An arginine on one helix of bacterial holo-[acyl-carrier-protein] synthase offers a binder two things at once: a positive charge to pair with and a long side chain to lie against. Near it are a hydrophobic patch and an aspartate-bearing loop, and the binder modelled against this site is a 118-residue nanobody. All structures and effects on binding are predictions, drawn from assessing computer-built interfaces rather than from experiment.

Target sequence: MNFIGHGIDLVACERIRVILEKEGSPFEARVFTPAEIAYCRRKKDPVPHFAARFAAKEAYGKAMGVGLGASGDLLEVEVVHDEKGAPHLRLAGRAKELLEAAGGRAVLSLSHDGAFATASVIIFGA

Starting nanobody: QVQLVQSGGGLVQAGGSLRLSCAASVRDSSVYAMGWYRQAPGKQRELVADITRGGHTRYADSGKGRFTISRDNAKNTVYLQMNRLKPEDTAVYYCHAELIEGFFEEAWGQGTQVTVSS

The predicted pose of the binder on its target:
């Protein structure tokens, strides 16, 4: 197993709350896929879940060593859940192309507690 | 703060074309989305078009089919091609950017007047 990169990101939930609640803000739809929005909005307080997904997208960009903008749009890095409820990354577009060019597989871990959400992404080669 | 420098605009007859450009003072990778809003006298500022650095575009209905937004990452510059202009397109056009740094802080250009005469 070949180590390729690691990224971690920590996100203040209040920062997410403020921008999600801003009238006319394109943030939610620009950053999160419809499936991610639906998942987060089913929660009693969706903000920590949005924050964790944002952290995951940022952590992916850091793990690839190029930052998220150069690694693709935020929509291209999607948090999905398997049948056991465990979170995984599903990549599209440029984000997917970069991972494939590196020969990598991404592993995701998420957590949130109180005012913060965090994500860790590790990229391994085959 | 990013600085946005607009060029283009001016007076054009209905049916004509204009190309607006906006150059950012920072590397393109730090600017997530760029585009234009416009404001006619007595009206609220409204989105015209924007584009992410990955190439995903949004267009307001008012310019759909007539306006094309594009982005030159090497020059940190975004362009709005406006074709088949109508008098109702008359407005001040403002470049807008969303920055990943500072958590989607917004930056605005100085504004450029577009006037479409009949």
């Amino acid at each position: 197993m070949n180590f390729i990169g690691h990224g971690i990101d920590l996100v203040a939930c209040e920062r997410i709350r403020v921008i999600l609640e801003k009238e006319g803000s394109p943030f939610e739809a620009r950053v999160f896929t419809p499936a991610e929005i639906a998942y987060c909005r089913r929660k009693k307080d969706p903000v920590p879940h949005f924050a964790a997904r944002f952290a995951a997208k940022e952590a992916y960009g850091k793990a690839m060593g190029v930052g998220l903008g150069a690694s693709g749009d935020l929509l291209e890095v999607e948090v999905v859940h398997d049948e056991k409820g465990a979170p995984h990354l599903r990549l599209a577009g440029r984000a997917k192309e970069l991972l494939e060019a590196a020969g990598g597989r991404a592993v995701l871990s998420l957590s949130h507690d109180g005012a913060f959400a965090t994500a860790s992404v590790i990229i391994f080669g085959a | 703060q990013v600085q946005l420098v607009q060029s283009g605009g001016g007076l054009v007859q209905a049916g004509g074309s204009l190309r607006l450009s906006c150059a950012a003072s920072v590397r393109d990778s730090s600017v997530y989305a760029m585009g234009w809003y416009r404001q006619a006298p007595g009206k609220q500022r409204e989105l015209v078009a924007d584009i992410t650095r990955g190439g995903h575009t949004r267009y307001a209905d008012s310019g759909k089919g007539r306006f094309t937004i594009s982005r030159d990452n090497a020059k940190n510059t975004v362009y709005l091609q406006m074709n088949r202009l109508k008098p109702e397109d008359t407005a001040v056009y403002y470049c807008h950017a969303e920055l990943i740094e500072g958590f989607f802080e917004e930056a605005w250009g100085q504004g450029t007047q577009v006037t479409v005469s009949s």

Numbering runs sequentially along each chain, with no antibody scheme. In the starting model, the arginine, target R30, forms salt bridges with binder D50 and E98. The nanobody's CDR2 loop hydrogen-bonds to target D73, while CDR3 reaches target R15, I19, K22 and F27. Every substitution is in the binder, and each variant is compared with the parent sequence, the best design up to that point.

## Variant 1: R53H+H56L

The CDR2 pair R53H+H56L ranks worse than the parent sequence. Binder R53 only grazes target G69 and D73, whereas H56 hydrogen-bonds to D73 and rests against D73 and E76. Leucine's side chain cannot make that bond, which is a plausible cost. However, the variant has no reliable modelled pose, and the two effects cannot be separated.

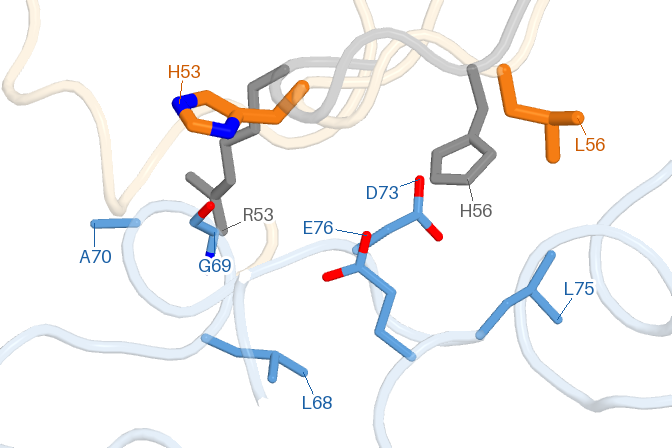
R53H+H56L near target G69, D73 and E76, with old side chains in gray, new ones in orange and target residues in blue. In every panel, a dashed line is a polar contact in that particular model; the discussion ignores those that don't recur across predictions.

## Variant 2: G54D+F104L

With G54D in CDR2 and F104L in CDR3, computed binding goes down. In the parent sequence, the backbone of G54 hydrogen-bonds to target D73, and F104 lies against target I19 and F27. Aspartate would bring a negative charge close to another, and leucine gives up the flat aromatic face. Either could explain the loss, as the new side chains cannot be placed with confidence.

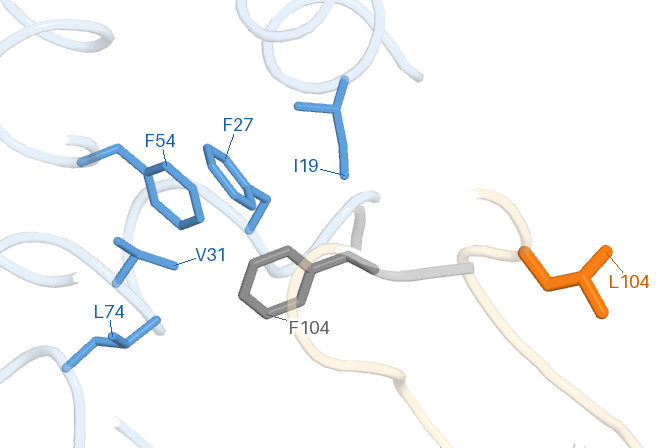
F104L laid onto the parent's pose, with target I19, F27, V31, F54 and L74.

## Variant 3: T52D+F104Y

Combining T52D in CDR2 with F104Y in CDR3 leaves the ranking about the same, and the parent sequence stays. Tyrosine keeps the contacts with target I19 and F27. Aspartate, however, loses threonine's hydrogen bond to target D73 and finds no steady partner. Binder H56 also lets go of D73, and Y32 loses its bond to the backbone of target L74. Repulsion between the two aspartates may be loosening this region.

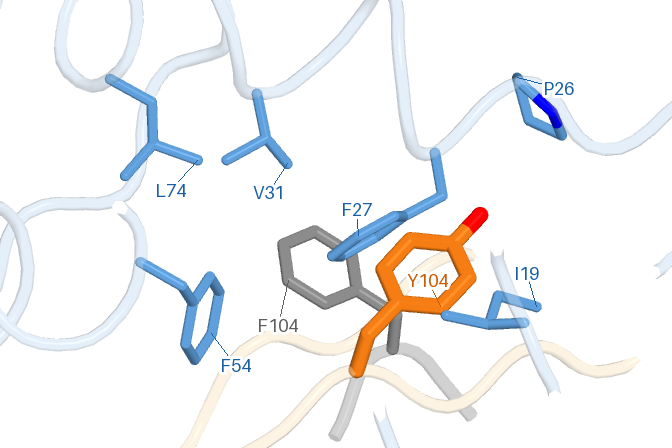
F104Y beside target I19, P26, F27 and V31.

## Variant 4: F104Y

On its own, F104Y outperforms the parent sequence in silico and is carried forward. The ring meets target I19 and F27 just as before, so the contacts do not explain the gain. Chemically, tyrosine preserves the aromatic surface while adding a hydroxyl that can face water or a polar neighbor. Comparison with variant 3 suggests that T52D cancels the benefit there: a neutral pair can conceal opposing effects.

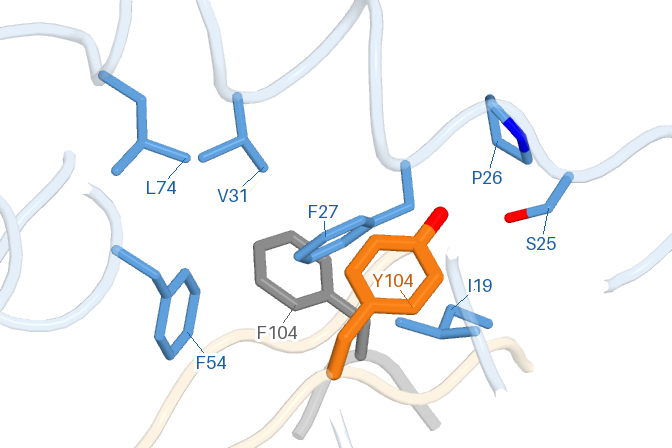
F104Y among target I19, S25, P26, F27 and V31.

## Variant 5: I100G+Y104Q

Two CDR3 substitutions, I100G+Y104Q, rank far lower. In the parent sequence, I100 sits against target F54 and L74, and Y104 against target I19 and F27. Glycine removes one hydrophobic side chain and glutamine makes the other polar. No dependable pose emerges, consistent with a loss of nonpolar packing, though this pair alone cannot show which change matters.

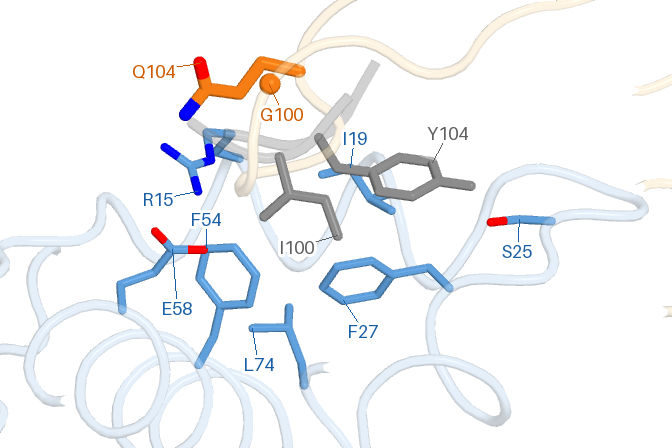
I100G+Y104Q near target I19, F27, F54 and L74.

## Variant 6: R53H+R58V

R53H+R58V, both in CDR2, is expected to hurt. Binder R53 brushes target L68, G69 and A70, and binder R58 lies close to the like-charged target R30. Neither replacement makes a lasting contact. Removing a repulsion might seem useful, so the contacts give no clear reason for the decline. R53H appears in both this variant and variant 1, which casts suspicion on it without isolating it.

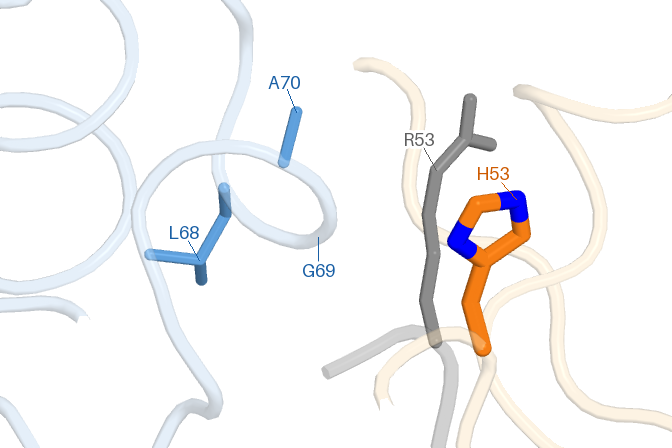
R53H beside target L68, G69 and A70.

## Variant 7: T52H+G55R

Computed binding falls steeply when CDR2 takes T52H+G55R. In the current parent model, T52 only lightly touches target R30 and D73, and G55 has no steady target contact. Both replacements are much larger, and the variant yields no trustworthy pose. Crowding, or the loss of a glycine that lets the loop turn, is a possible cause.

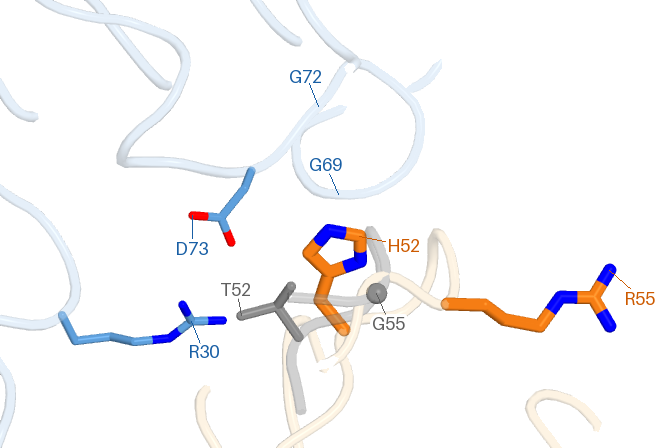
T52H+G55R near target R30, G69, G72 and D73.

## Variant 8: A33Y+F103L

A33Y in CDR1 together with F103L in CDR3 underperforms by a wide margin in silico. The small A33 just reaches target R30, while F103 leans on target R15. A tyrosine at position 33 could crowd R30 and disturb its salt bridges. That remains a guess, since the pose is uncertain and position 103 changes too.

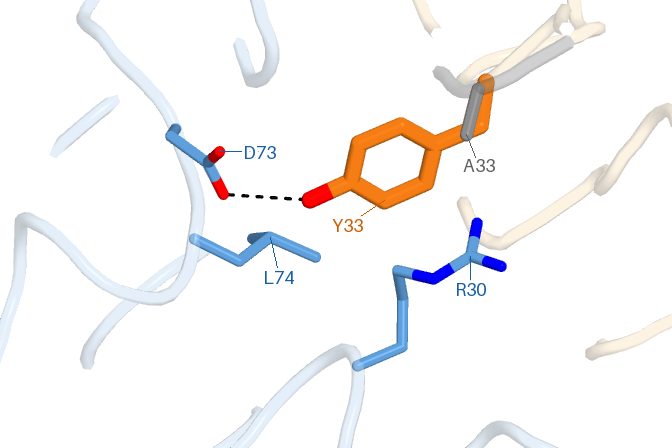
A33Y beside target R30, D73 and L74.

## Variant 9: I100G

The single CDR3 substitution I100G ranks far worse, with no reliable pose. Here the cost belongs to one position. Isoleucine's branched hydrocarbon covers target F54 and L74; glycine probably leaves a gap there and makes the loop more flexible. This change could by itself account for variant 5, which therefore says little about Y104Q.

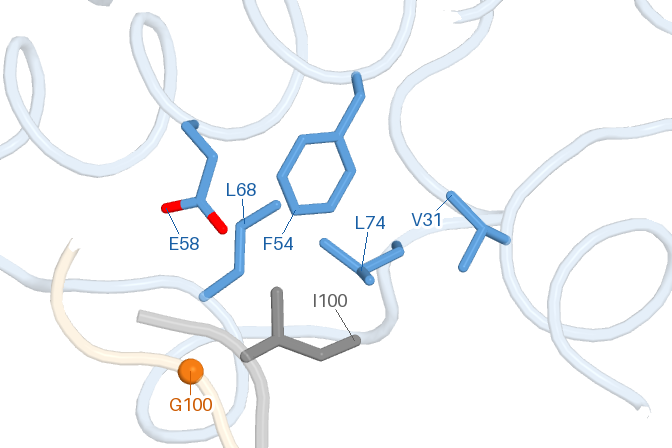
I100G with target V31, F54, E58, L68 and L74.

## Variant 10: G54N+G102N

G54N in CDR2 plus G102N in CDR3 ranks higher and becomes the parent sequence. Binder G54 has no steady contact in the preceding model, but N54 hydrogen-bonds to target D73 and the backbone of G69, and nestles against D73 and R94. An uncharged amide can donate hydrogen bonds to an acidic loop without being repelled.

At position 102, faint contacts with target F54 and E58 disappear, and binder F103 replaces I100 against target F54. The new bonds make N54 the more obvious contributor, but neither substitution is tested alone.

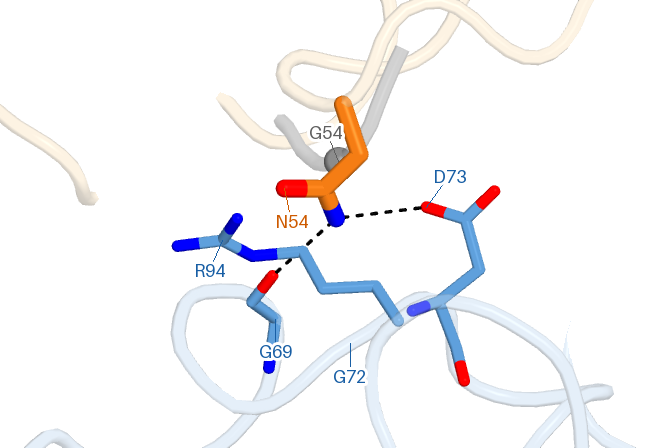
G54N with target G69, G72, D73 and R94.

## Variant 11: R53G+E106P

R53G in CDR2 with E106P in CDR3 is expected to hurt badly. Binder R53 now rests on target A70, and E106 forms a salt bridge with target K22. Both side-chain interactions are removed, and the model finds no convincing pose. Glycine loosens a backbone while proline restricts it, so altered loop shape may matter more than either contact.

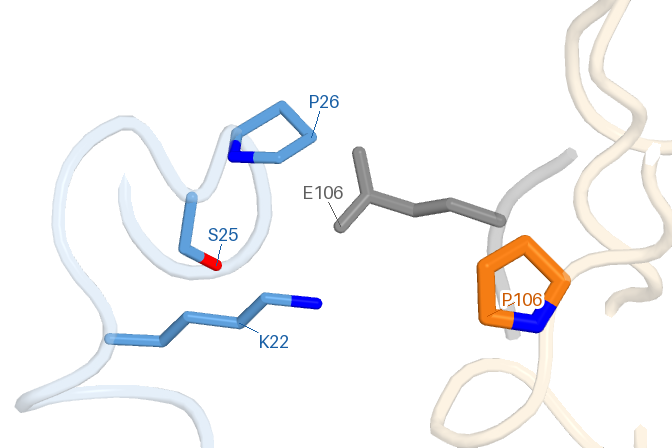
E106P near target K22, S25 and P26.

## Variant 12: F103I+Y104H

The neighboring CDR3 substitutions F103I+Y104H send computed binding sharply down. In the parent sequence, F103 spans target R15, I16, I19 and F54, and Y104 covers target I19 and F27. Histidine is smaller and more polar than tyrosine and may suit this patch poorly, while isoleucine adds a branch close to the backbone. Without a dependable pose, neither can be singled out.

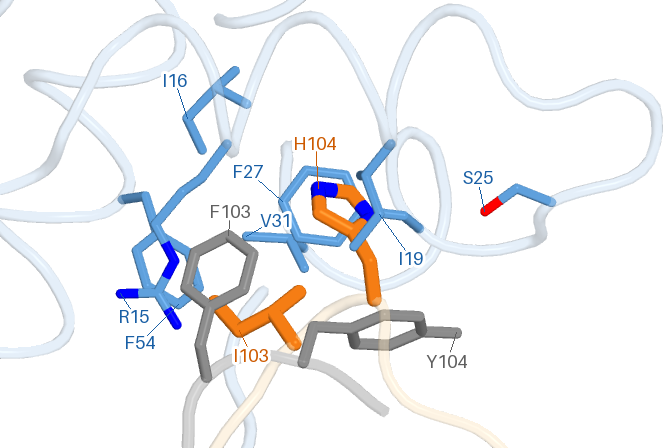
F103I+Y104H laid onto the parent's pose, with target R15, I16, I19, F27 and F54.

## Variant 13: N54S+F103H

N54S in CDR2 and F103H in CDR3 together rank lower. Serine keeps a hydrogen bond to target D73 but loses asparagine's bond to G69 and its packing against D73 and R94. Histidine retains only target R15 among phenylalanine's partners. Binder I100 returns to target F54, and the backbone of N102 bonds to target E58, but these gains apparently do not compensate.

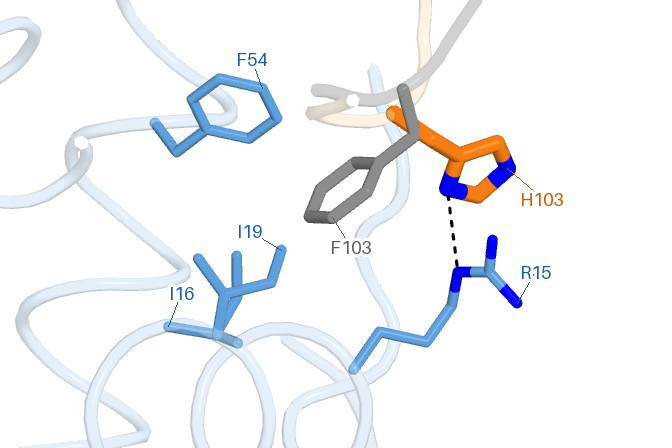
F103H beside target R15, I16, I19 and F54.

## Variant 14: N54R+Y104T

A large drop in computed binding follows N54R in CDR2 plus Y104T in CDR3. Arginine could in principle pair with target D73, but it is much longer than the asparagine that bridges D73 and G69, and target R94 is nearby. Threonine is probably too short to replace the ring against target I19 and F27. The pose is unresolved, leaving both explanations open.

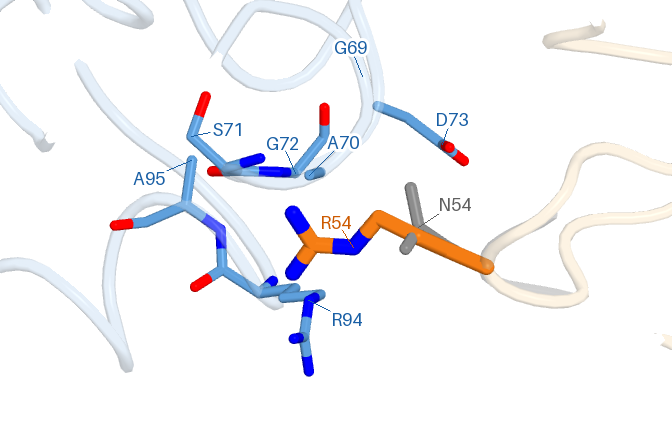
N54R laid onto the parent's pose, with target G69, A70, D73 and R94.

## Variant 15: F103G+E106F

F103G+E106F, both in CDR3, ranks far better and is carried forward. Glycine gives up phenylalanine's broad packing and only skims target R15, F54 and E58. F106 exchanges the salt bridge with target K22 for packing against K22 and E23, whose side chains offer hydrocarbon as well as charge. Binder H96 gains packing and a hydrogen bond with E23, and framework Y37 meets target P26. Meanwhile, binder T52 loses its bond to target D73, and N54 no longer packs there.

The nanobody appears to settle toward E23 and P26. Removing a bulky ring may allow the shift, and removing a negative charge near E23 may encourage it, but the gain belongs to the pair.

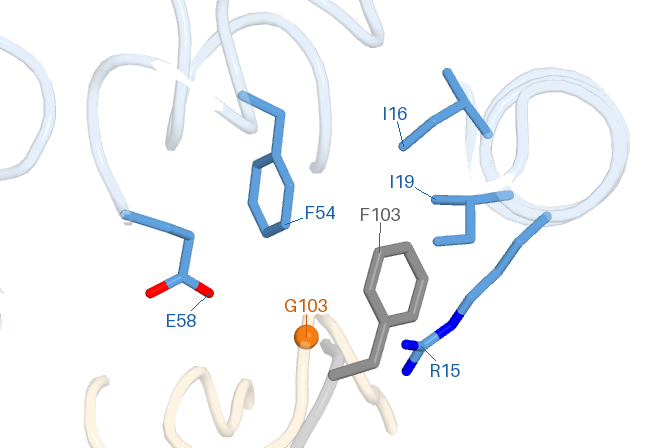
F103G with target R15, I16, I19, F54 and E58.

## What the predictions favor

The best design overall is variant 15, which carries G54N+G102N+F103G+F104Y+E106F. It ranks far above the starting nanobody, and its predicted interface is confident.

Final sequence: QVQLVQSGGGLVQAGGSLRLSCAASVRDSSVYAMGWYRQAPGKQRELVADITRNGHTRYADSGKGRFTISRDNAKNTVYLQMNRLKPEDTAVYYCHAELIENGYEFAWGQGTQVTVSS

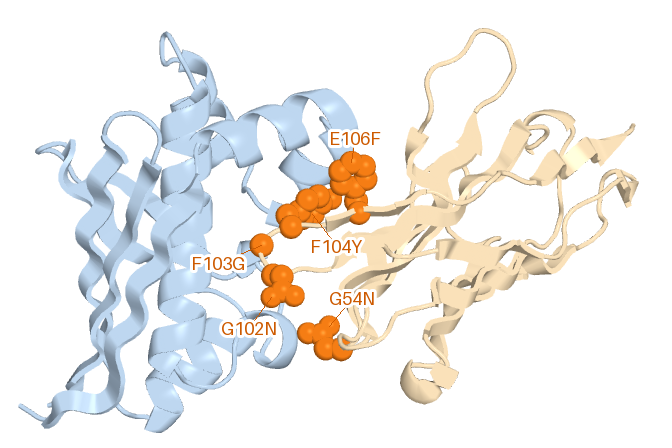
The final complex, with the target in pale blue, the binder in pale orange and side chains that differ from the start as orange spheres.

The predictions favor hydrophobic side chains at binder positions 100 and 104, where the evidence from single substitutions lies. I100 covers target L74, and reducing it to glycine is very costly. Tyrosine is preferred to phenylalanine at 104; in the final model it contacts target I19, F27, V31 and F54 and hydrogen-bonds to E23. Every variant with a smaller residue there ranks worse, though each carries a second change.

Target R30 is met by the acidic binder residues D50 and E98, with Y32 and the small A33 alongside; the acids are never varied, so their importance is inferred from the models. Target D73 takes hydrogen bonds from binder Y32 and H56. Asparagine at binder position 54 arrives in an improving pair, although its contacts do not persist in the final model.

Around target K22, E23 and P26, the favored design presents rings: binder F106, H96 and the framework residues Y37 and W108. Together with glycine at 103, this arrangement is predicted to outdo the earlier one with phenylalanine at 103 and a salt bridge to K22. The predictions argue against stripping the hydrophobic anchors and, more tentatively, against acids beside target D73, bulky residues at binder positions 33, 52, 54 and 55, replacing R53, or proline at 106.